# Fitting a nanobody to a helical face of an acyl-CoA thioesterase

This site asks a binder to cover a group of aromatic and aliphatic side chains without stranding the charged groups around them. Burying the greasy surface is favorable, but any glutamate or arginine that loses water in the process needs a new partner. The target is an acyl-CoA thioesterase from Chloroflexota, and the binder is a nanobody. Every structure and binding outcome here is computed rather than measured.

Target sequence: MYSHESLIRVRYAETDAMGVVHHSSYIVWFELARTDWLEARGYSYAEFEATGYYLVVTEIGARYLRPARYGHDVIVRATLTEPRSRGLRYDYEVRHGGTQEVLITGFSRHILTDHQGNIRKFPAYMWETLQGPKET

Starting nanobody: QVQLVESGGGLVQAGDSLRLSCAASGRLSGNYALGWFRQAPGKERERVASISLISGKTDYADSVKGRFTISRDNAKRTLYLQMNTLKPEDTAVYYCAALNFFAAKYWGQGTQVTVSS

Co-folded model of the target and the binder:
């Protein structure tokens, strides 16, 4: 399984009237973490998509254990898991940067499509990489 | 760091065959596959075929499956695309690419294939 950790300083615009991070902000953080996960490997979503594919979110969920607040530093870990012939899953963990307490857990499920929206199997070279993370 | 040079394009009639070549030089050790892409006038570049450098397994776009064959000669460091039963719809600039993980990082200059009816 592949993981990457993103450091986020909570911004005022992400908080609600109760002074805590709004529940929808974590979904945006999950996407940021997926983007960072790919960029840490030297690629952008634009470069991926130029090979003729999209990874389309089909399901997303979050479990809110403790709130994050304005001014906190948080760490979002994205872990690619459950690779399948036509899709994959990310698991997410958001923790407080100072205390290391887990604040939120979540997941997203994705399918591979072509640019016309047809569901596709990963080509062999992608599938081989997803089955076993080896240094290249 | 990887250099790719396509050749073998030209003008042919529908039903003809043509073989494209791509000479690869430089370091391939960071790349997982070699592939062919094409771009017709006014259209987006599209995937045609790929071959894994790990397993040798191949993948084809639906529009060319059964007509085109991708292959590789390790000794000559050359990628081929055998194109049989060519159609006017196959008219495009064909590009050789080196594919690293999720992306095509290195591209050739392209070679024109024109199929007349």

Numbering is sequential along each chain, with no antibody scheme applied. In the starting model, the binder's CDR3 loop sets Phe101 and Phe102 among target Trp37, Leu38, Phe48, Met126 and Thr129. All three binding loops touch target Tyr125, while CDR2 and the framework add polar contacts. Each mutant is compared with the parent sequence, the best design up to that point.

## Phenylalanine in place of both Lys57 and Leu99

The model says that phenylalanine in place of both Lys57 and Leu99 greatly weakens the interface, so the parent stays. Lys57 rests on target Ala124 and Leu99 on target Tyr125, but the mutant cannot be placed reliably. The rings may crowd this helix, though either mutation could be responsible.

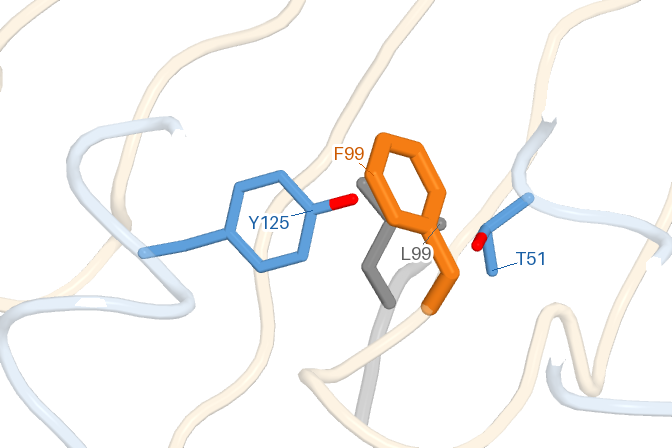
Phenylalanine (orange) in place of binder Leu99 (gray), with target Thr51 and Tyr125 in blue. In every panel, a dashed line is a polar contact in that particular model; only those that persist from model to model count as bonds in the text.

## Leucine in place of Phe101, serine in place of Ala103

Leucine in place of Phe101, with serine in place of Ala103, is predicted to make the binder more potent, and this becomes the parent sequence. Phe101 lay against target Trp37 and Thr129; leucine leaves Trp37 and meets Tyr43, Met126, Thr129 and Leu130. Serine keeps alanine's contacts with target Tyr43 and Glu47.

Between them, binder Phe102 gains contact with target Leu55 and a main-chain hydrogen bond with target Ser44. Binder Tyr32 also reaches target Thr129, while binder Lys105 leaves target Tyr43. The loop seems to seat better as a whole, and neither mutation can claim that alone.

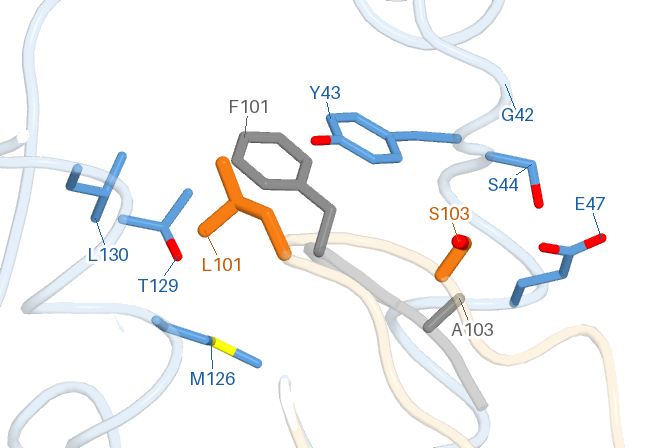
Leucine in place of Phe101 and serine in place of Ala103, with target Tyr43, Ser44, Glu47, Met126 and Leu130.

## Arginine in place of Leu99, proline in place of Leu101

By the model's reckoning, the variant with arginine in place of Leu99 and proline in place of Leu101 is a far weaker binder, and it is dropped. The leucines cover target Tyr125 and the patch between Tyr43 and Leu130; their replacements yield no dependable complex. A buried charge or a constrained loop backbone could each explain that.

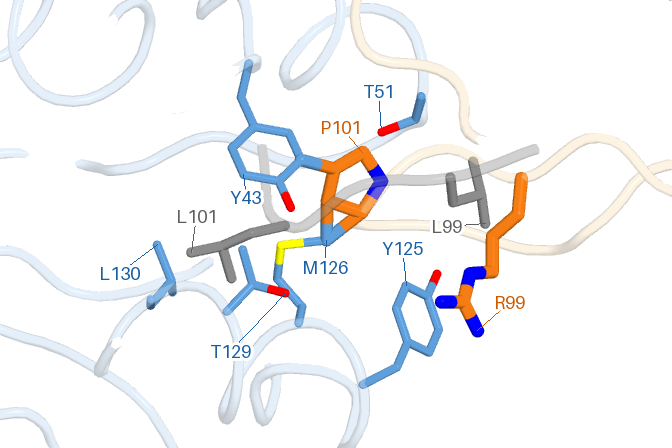
Arginine in place of Leu99 and proline in place of Leu101, with target Tyr43, Tyr125 and Met126.

## Tyrosine in place of Leu101, glycine in place of Ala104

The mutant with tyrosine in place of Leu101 and glycine in place of Ala104 is expected to bind far less avidly, so the parent stands. Its position on the target is uncertain. Ala104 only grazes target Glu47 and Thr51, but glycine could loosen the loop, and tyrosine may overfill leucine's nonpolar niche.

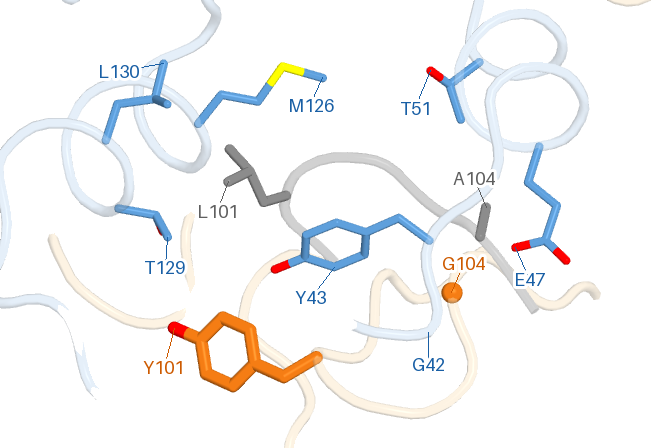
Tyrosine in place of Leu101 and glycine in place of Ala104, laid onto the parent's pose beside target Tyr43, Glu47, Thr51 and Met126.

## Serine in place of Ile54, arginine in place of Asn100

The model says that serine in place of Ile54, with arginine in place of Asn100, strengthens the interface, and both are carried forward. Ile54 hardly reached target Glu128 and Thr129, whereas serine hydrogen-bonds to Glu128. Arginine keeps asparagine's contact with target Tyr43 and is long enough to donate a hydrogen bond to the backbone of target Arg41. Binder Ser103 also trades packing against target Glu47 for a hydrogen bond. Better polar pairing is the likely gain, though the shares cannot be separated.

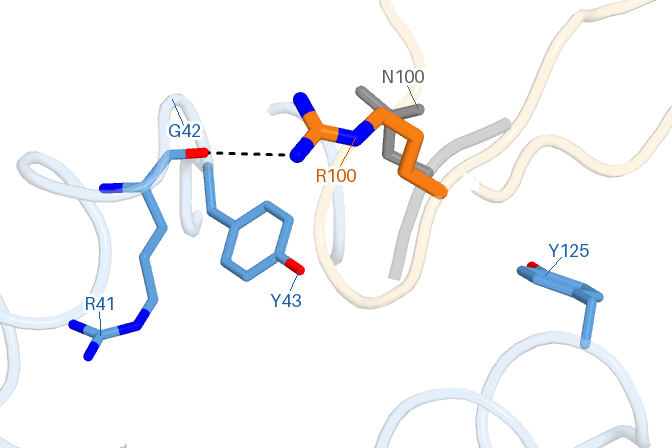
Arginine in place of Asn100, with target Arg41, Gly42, Tyr43 and Tyr125.

## Isoleucine in place of Leu99, phenylalanine in place of Leu101

Isoleucine in place of Leu99, with phenylalanine in place of Leu101, is predicted to leave the binder far less potent, and neither is kept. Isoleucine still touches target Tyr125, but the new ring turns from target Met126 and Leu130 toward Trp37, Leu38 and Arg41. Binder Phe102 takes up the vacated surface and loses its bond to target Ser44, while binder Arg100 loses its bond to target Arg41. The ring appears to displace its neighbors.

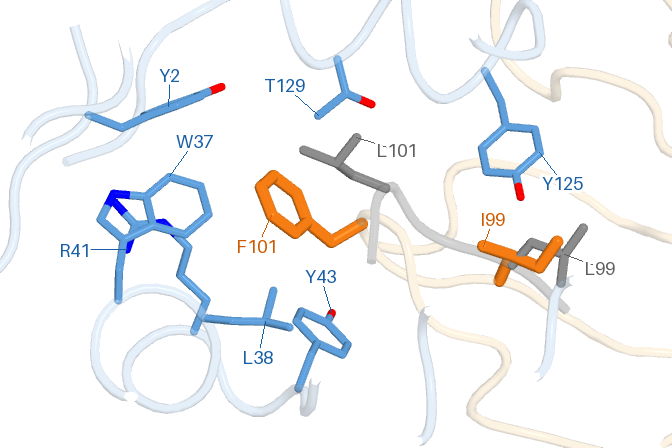
Isoleucine in place of Leu99 and phenylalanine in place of Leu101, with target Trp37, Leu38, Arg41 and Tyr125.

## Lysine in place of Ser54, isoleucine in place of Phe102

As modelled, the variant with lysine in place of Ser54 and isoleucine in place of Phe102 is a much weaker binder, and it is set aside. Lysine merely brushes target Glu128 despite their opposite charges, forfeiting serine's hydrogen bond. Isoleucine keeps target Leu38 and Phe48 and adds Met126, but gives up Trp37, Tyr43, Leu55 and the Ser44 bond. Binder Arg100 and Ala104 lose hydrogen bonds too. A short, branched side chain probably cannot span this pocket.

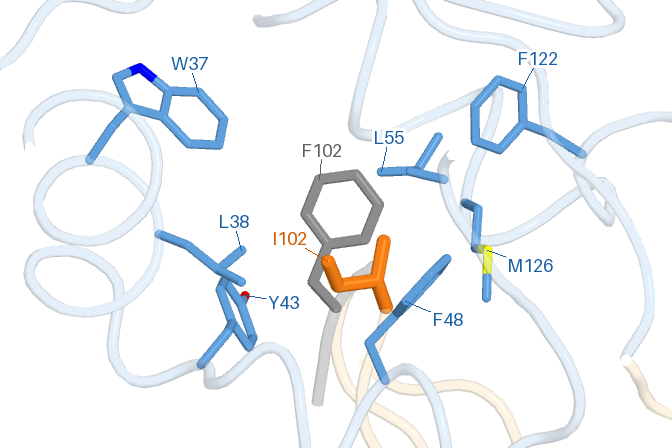
Isoleucine in place of Phe102, with target Trp37, Leu38, Phe48, Leu55 and Met126.

## Methionine in place of Arg100, tyrosine in place of Phe102

With methionine in place of Arg100 and tyrosine in place of Phe102, the mutant is expected to bind much less avidly, and the parent remains. The nanobody docks differently: position 100 leaves target Arg41 and Tyr43 for Glu5, Ser6, Leu7 and Ile75, and the tyrosine finds no consistent partner. Its hydroxyl may be unwelcome in the original pocket, though arginine's hydrogen bond is lost as well.

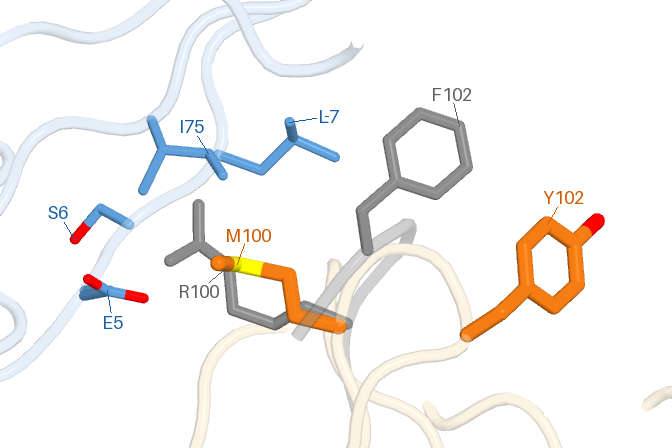
Methionine in place of Arg100 and tyrosine in place of Phe102, with the parent laid onto the new pose near target Glu5, Ser6, Leu7 and Ile75.

## Arginine in place of Ser54, methionine in place of Leu101

The model says that arginine in place of Ser54, with methionine in place of Leu101, leaves the interface about as strong, so the parent is retained. Arginine still hydrogen-bonds to target Glu128, now through that residue's backbone. Methionine meets target Tyr43, Met126, Thr129 and Leu130 just as leucine does, suggesting that another pliable, nonpolar chain can serve here.

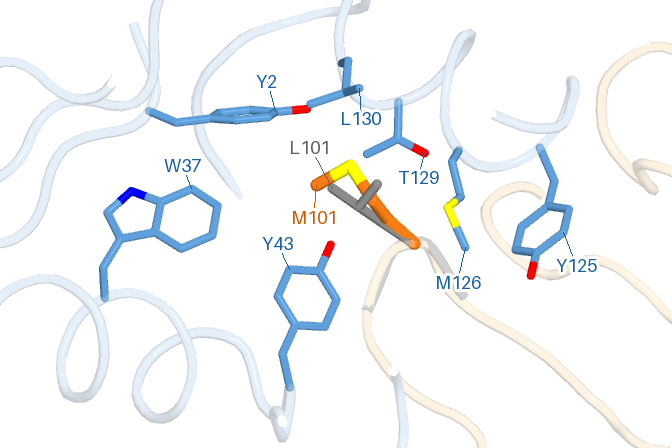
Methionine in place of Leu101, with target Tyr43, Met126, Thr129 and Leu130.

## Tyrosine in place of both Leu101 and Phe102

Tyrosine in place of both Leu101 and Phe102 sharply lowers predicted potency, and the pair is discarded. The parent's residues fill the hydrophobic center around target Tyr43, Phe48 and Met126, whereas the mutant has no convincing placement. Added bulk and the cost of burying hydroxyls are both plausible causes.

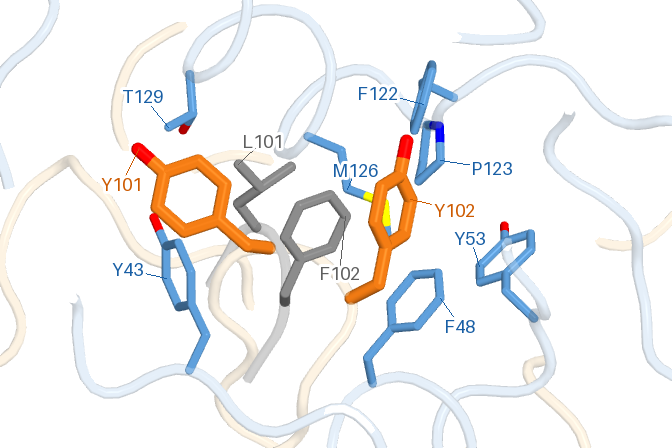
Tyrosine in place of Leu101 and Phe102, laid onto the parent's pose beside target Tyr43, Phe48, Phe122 and Met126.

## Glutamine in place of Phe102, arginine in place of Ser103

By the model's reckoning, glutamine in place of Phe102 and arginine in place of Ser103 give a far weaker binder, which is not kept. With no trustworthy complex, the explanation rests on chemistry. An amide is a poor substitute for a ring against target Leu38 and Phe48, and arginine may not fit where serine bonds to target Glu47.

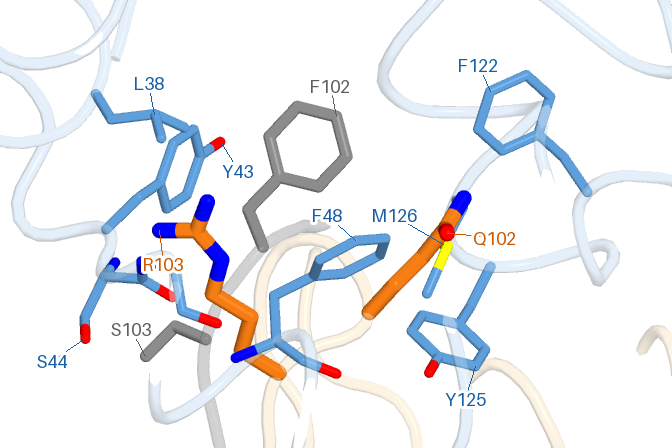
Glutamine in place of Phe102 and arginine in place of Ser103, laid onto the parent's pose beside target Leu38, Tyr43, Ser44 and Phe48.

## Phenylalanine in place of Asp59, asparagine in place of Ser103

The mutant with phenylalanine in place of Asp59 and asparagine in place of Ser103 is expected to bind far less tightly, and it is dropped. No clear binding mode emerges. Asp59 lies on target Pro123 and hydrogen-bonds to the backbone of target Ala124, a bond that a phenyl ring cannot reproduce. Asparagine may also disturb the pairing with target Glu47.

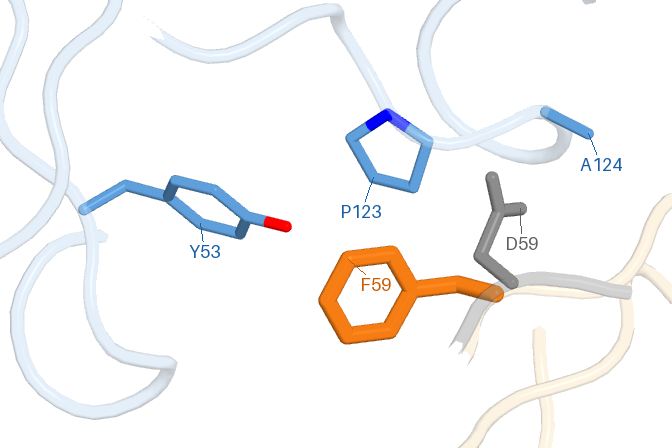
Phenylalanine in place of Asp59, laid onto the parent's pose beside target Tyr53, Pro123 and Ala124.

## Asparagine in place of Arg100, phenylalanine in place of Leu101

The model says that asparagine in place of Arg100, with phenylalanine in place of Leu101, greatly weakens the interface, so the parent holds. Asparagine retains target Tyr43 but lacks the bond to target Arg41. This time the ring keeps leucine's partners, yet binder Phe102 switches its main-chain bond from target Ser44 to Phe48, and binder Ala104 loses its bond to target Glu47. Similar side-chain packing may thus conceal a shifted backbone.

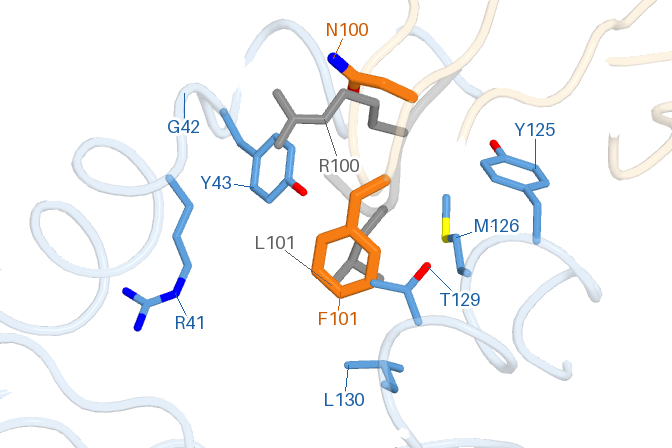
Asparagine in place of Arg100 and phenylalanine in place of Leu101, with target Arg41, Tyr43, Met126 and Leu130.

## Glutamate in place of Asp59, serine in place of Leu101

Glutamate in place of Asp59, with serine in place of Leu101, is predicted to render the binder much less potent, and neither is adopted. The docking is unresolved. Glutamate keeps the charge but may overshoot the backbone of target Ala124, while serine offers little to cover target Met126 and Leu130.

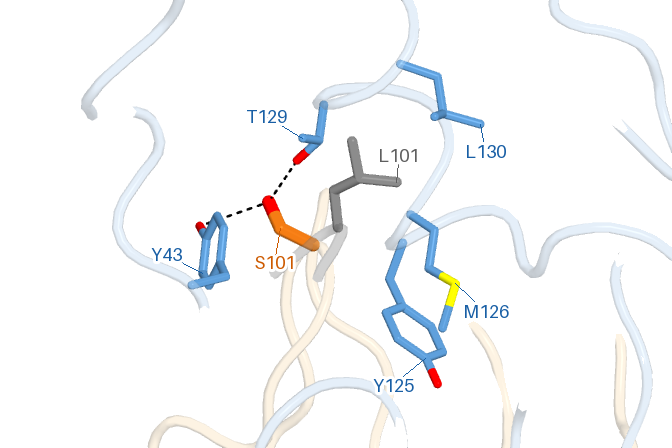
Serine in place of Leu101, with target Tyr43, Met126, Thr129 and Leu130.

## Tyrosine in place of Ala33, leucine in place of Phe102

As computed, the variant with tyrosine in place of Ala33 and leucine in place of Phe102 is a far weaker binder, and the parent stays. The model cannot settle on a complex. Ala33, in CDR1, sits against target Tyr125, where a ring may lack room, and leucine may underfill the pocket between target Trp37 and Leu55.

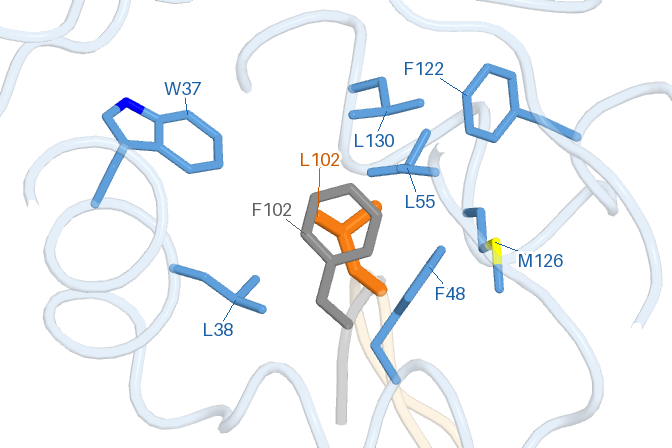
Leucine in place of Phe102, with target Trp37, Leu38, Phe48 and Leu55.

## Aspartate in place of Asn31, isoleucine in place of Asp59

With aspartate in place of Asn31 and isoleucine in place of Asp59, the mutant is expected to bind far less avidly and is set aside. Its placement is unreliable. Asn31 only skims target Thr129, so suspicion falls on losing the bond from Asp59 to target Ala124, although the new charge in CDR1 could contribute.

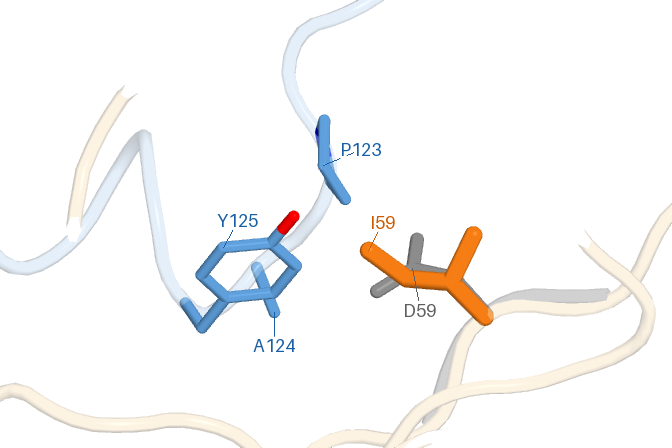
Isoleucine in place of Asp59, laid onto the parent's pose beside target Pro123, Ala124 and Tyr125.

## Tyrosine in place of both Ser55 and Asp59

The model says that tyrosine in place of both Ser55 and Asp59 severely weakens the interface, and the parent is unchanged. These short CDR2 residues hydrogen-bond to target Glu128 and Ala124, respectively. There is no credible mutant complex to inspect, but tyrosines are probably too long to preserve that geometry.

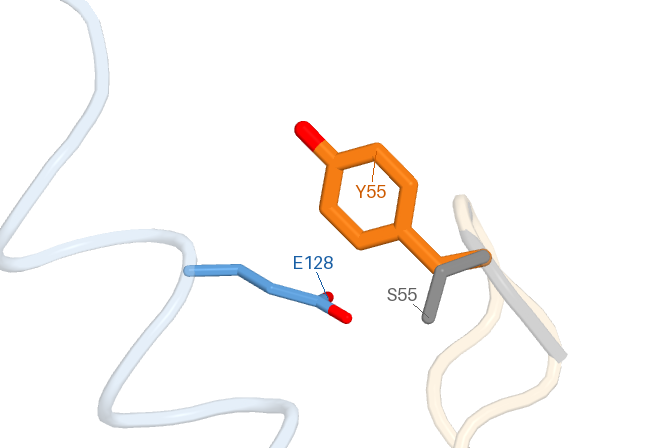
Tyrosine in place of Ser55, laid onto the parent's pose beside target Glu128.

## Phenylalanine in place of Leu101, alanine in place of Ser103

Phenylalanine in place of Leu101, with alanine in place of Ser103, is predicted to make the binder far less potent, so this return to the starting residues is not kept. The ring again turns toward target Trp37, Leu38 and Arg41, and alanine touches target Glu47 without serine's hydrogen bond. Binder Arg100 and Phe102 lose their bonds to target Arg41 and Ser44. A new backbone bond from Arg100 to target Tyr43 apparently does not compensate.

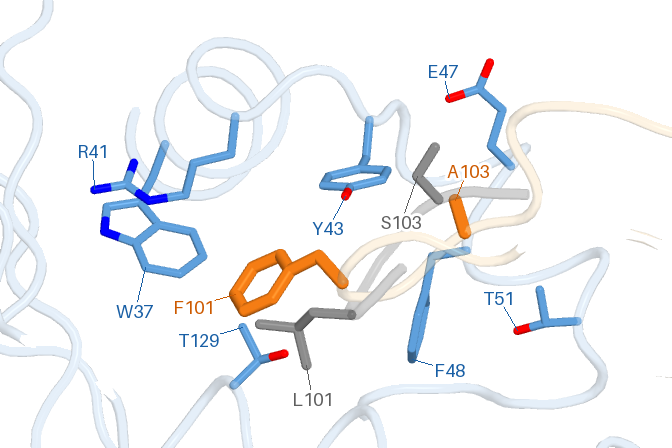
Phenylalanine in place of Leu101 and alanine in place of Ser103, with target Trp37, Arg41, Tyr43 and Glu47.

## The design with Ser54, Arg100, Leu101 and Ser103

The best design has serine in place of Ile54, arginine in place of Asn100, leucine in place of Phe101 and serine in place of Ala103. It is predicted to bind far better than the start, with a confidently modelled interface.

Final nanobody: QVQLVESGGGLVQAGDSLRLSCAASGRLSGNYALGWFRQAPGKERERVASISLSSGKTDYADSVKGRFTISRDNAKRTLYLQMNTLKPEDTAVYYCAALRLFSAKYWGQGTQVTVSS

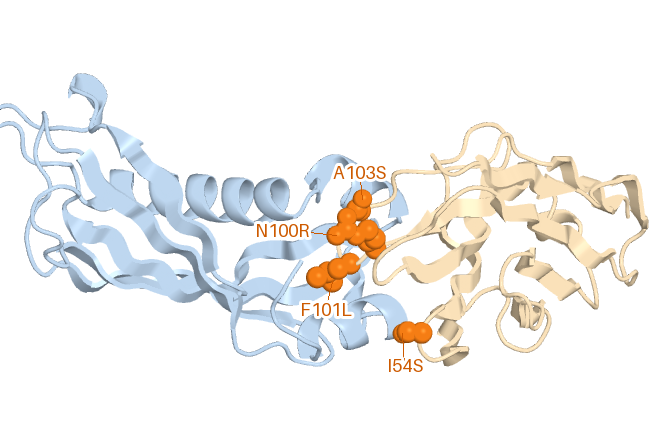
The whole complex, with the target pale blue, the binder pale orange and the side chains that differ from the start as orange spheres.

Because the mutations came in pairs, preferences at single positions are inferences. At the center, the predictions favor a flexible nonpolar residue at binder position 101, leucine or perhaps methionine, against target Tyr43, Met126, Thr129 and Leu130. Beside it they favor Phe102, with its ring among target Trp37, Leu38, Tyr43, Phe48 and Leu55 and its backbone paired with target Ser44. Binder Ala33 and Leu99 supply compact packing on target Tyr125.

Around that core, they favor hydrogen-bonding residues of suitable reach: Asp59 for the backbone of target Ala124, Arg100 for that of target Arg41, Ser103 for target Glu47, and serines at 54 and 55 for target Glu128, with arginine apparently tolerated at 54. They argue against rings, proline or serine at 101, against replacing Leu99, Phe102 or Asp59, and against adding bulk at 33, 55 or 103, where small residues already meet the target.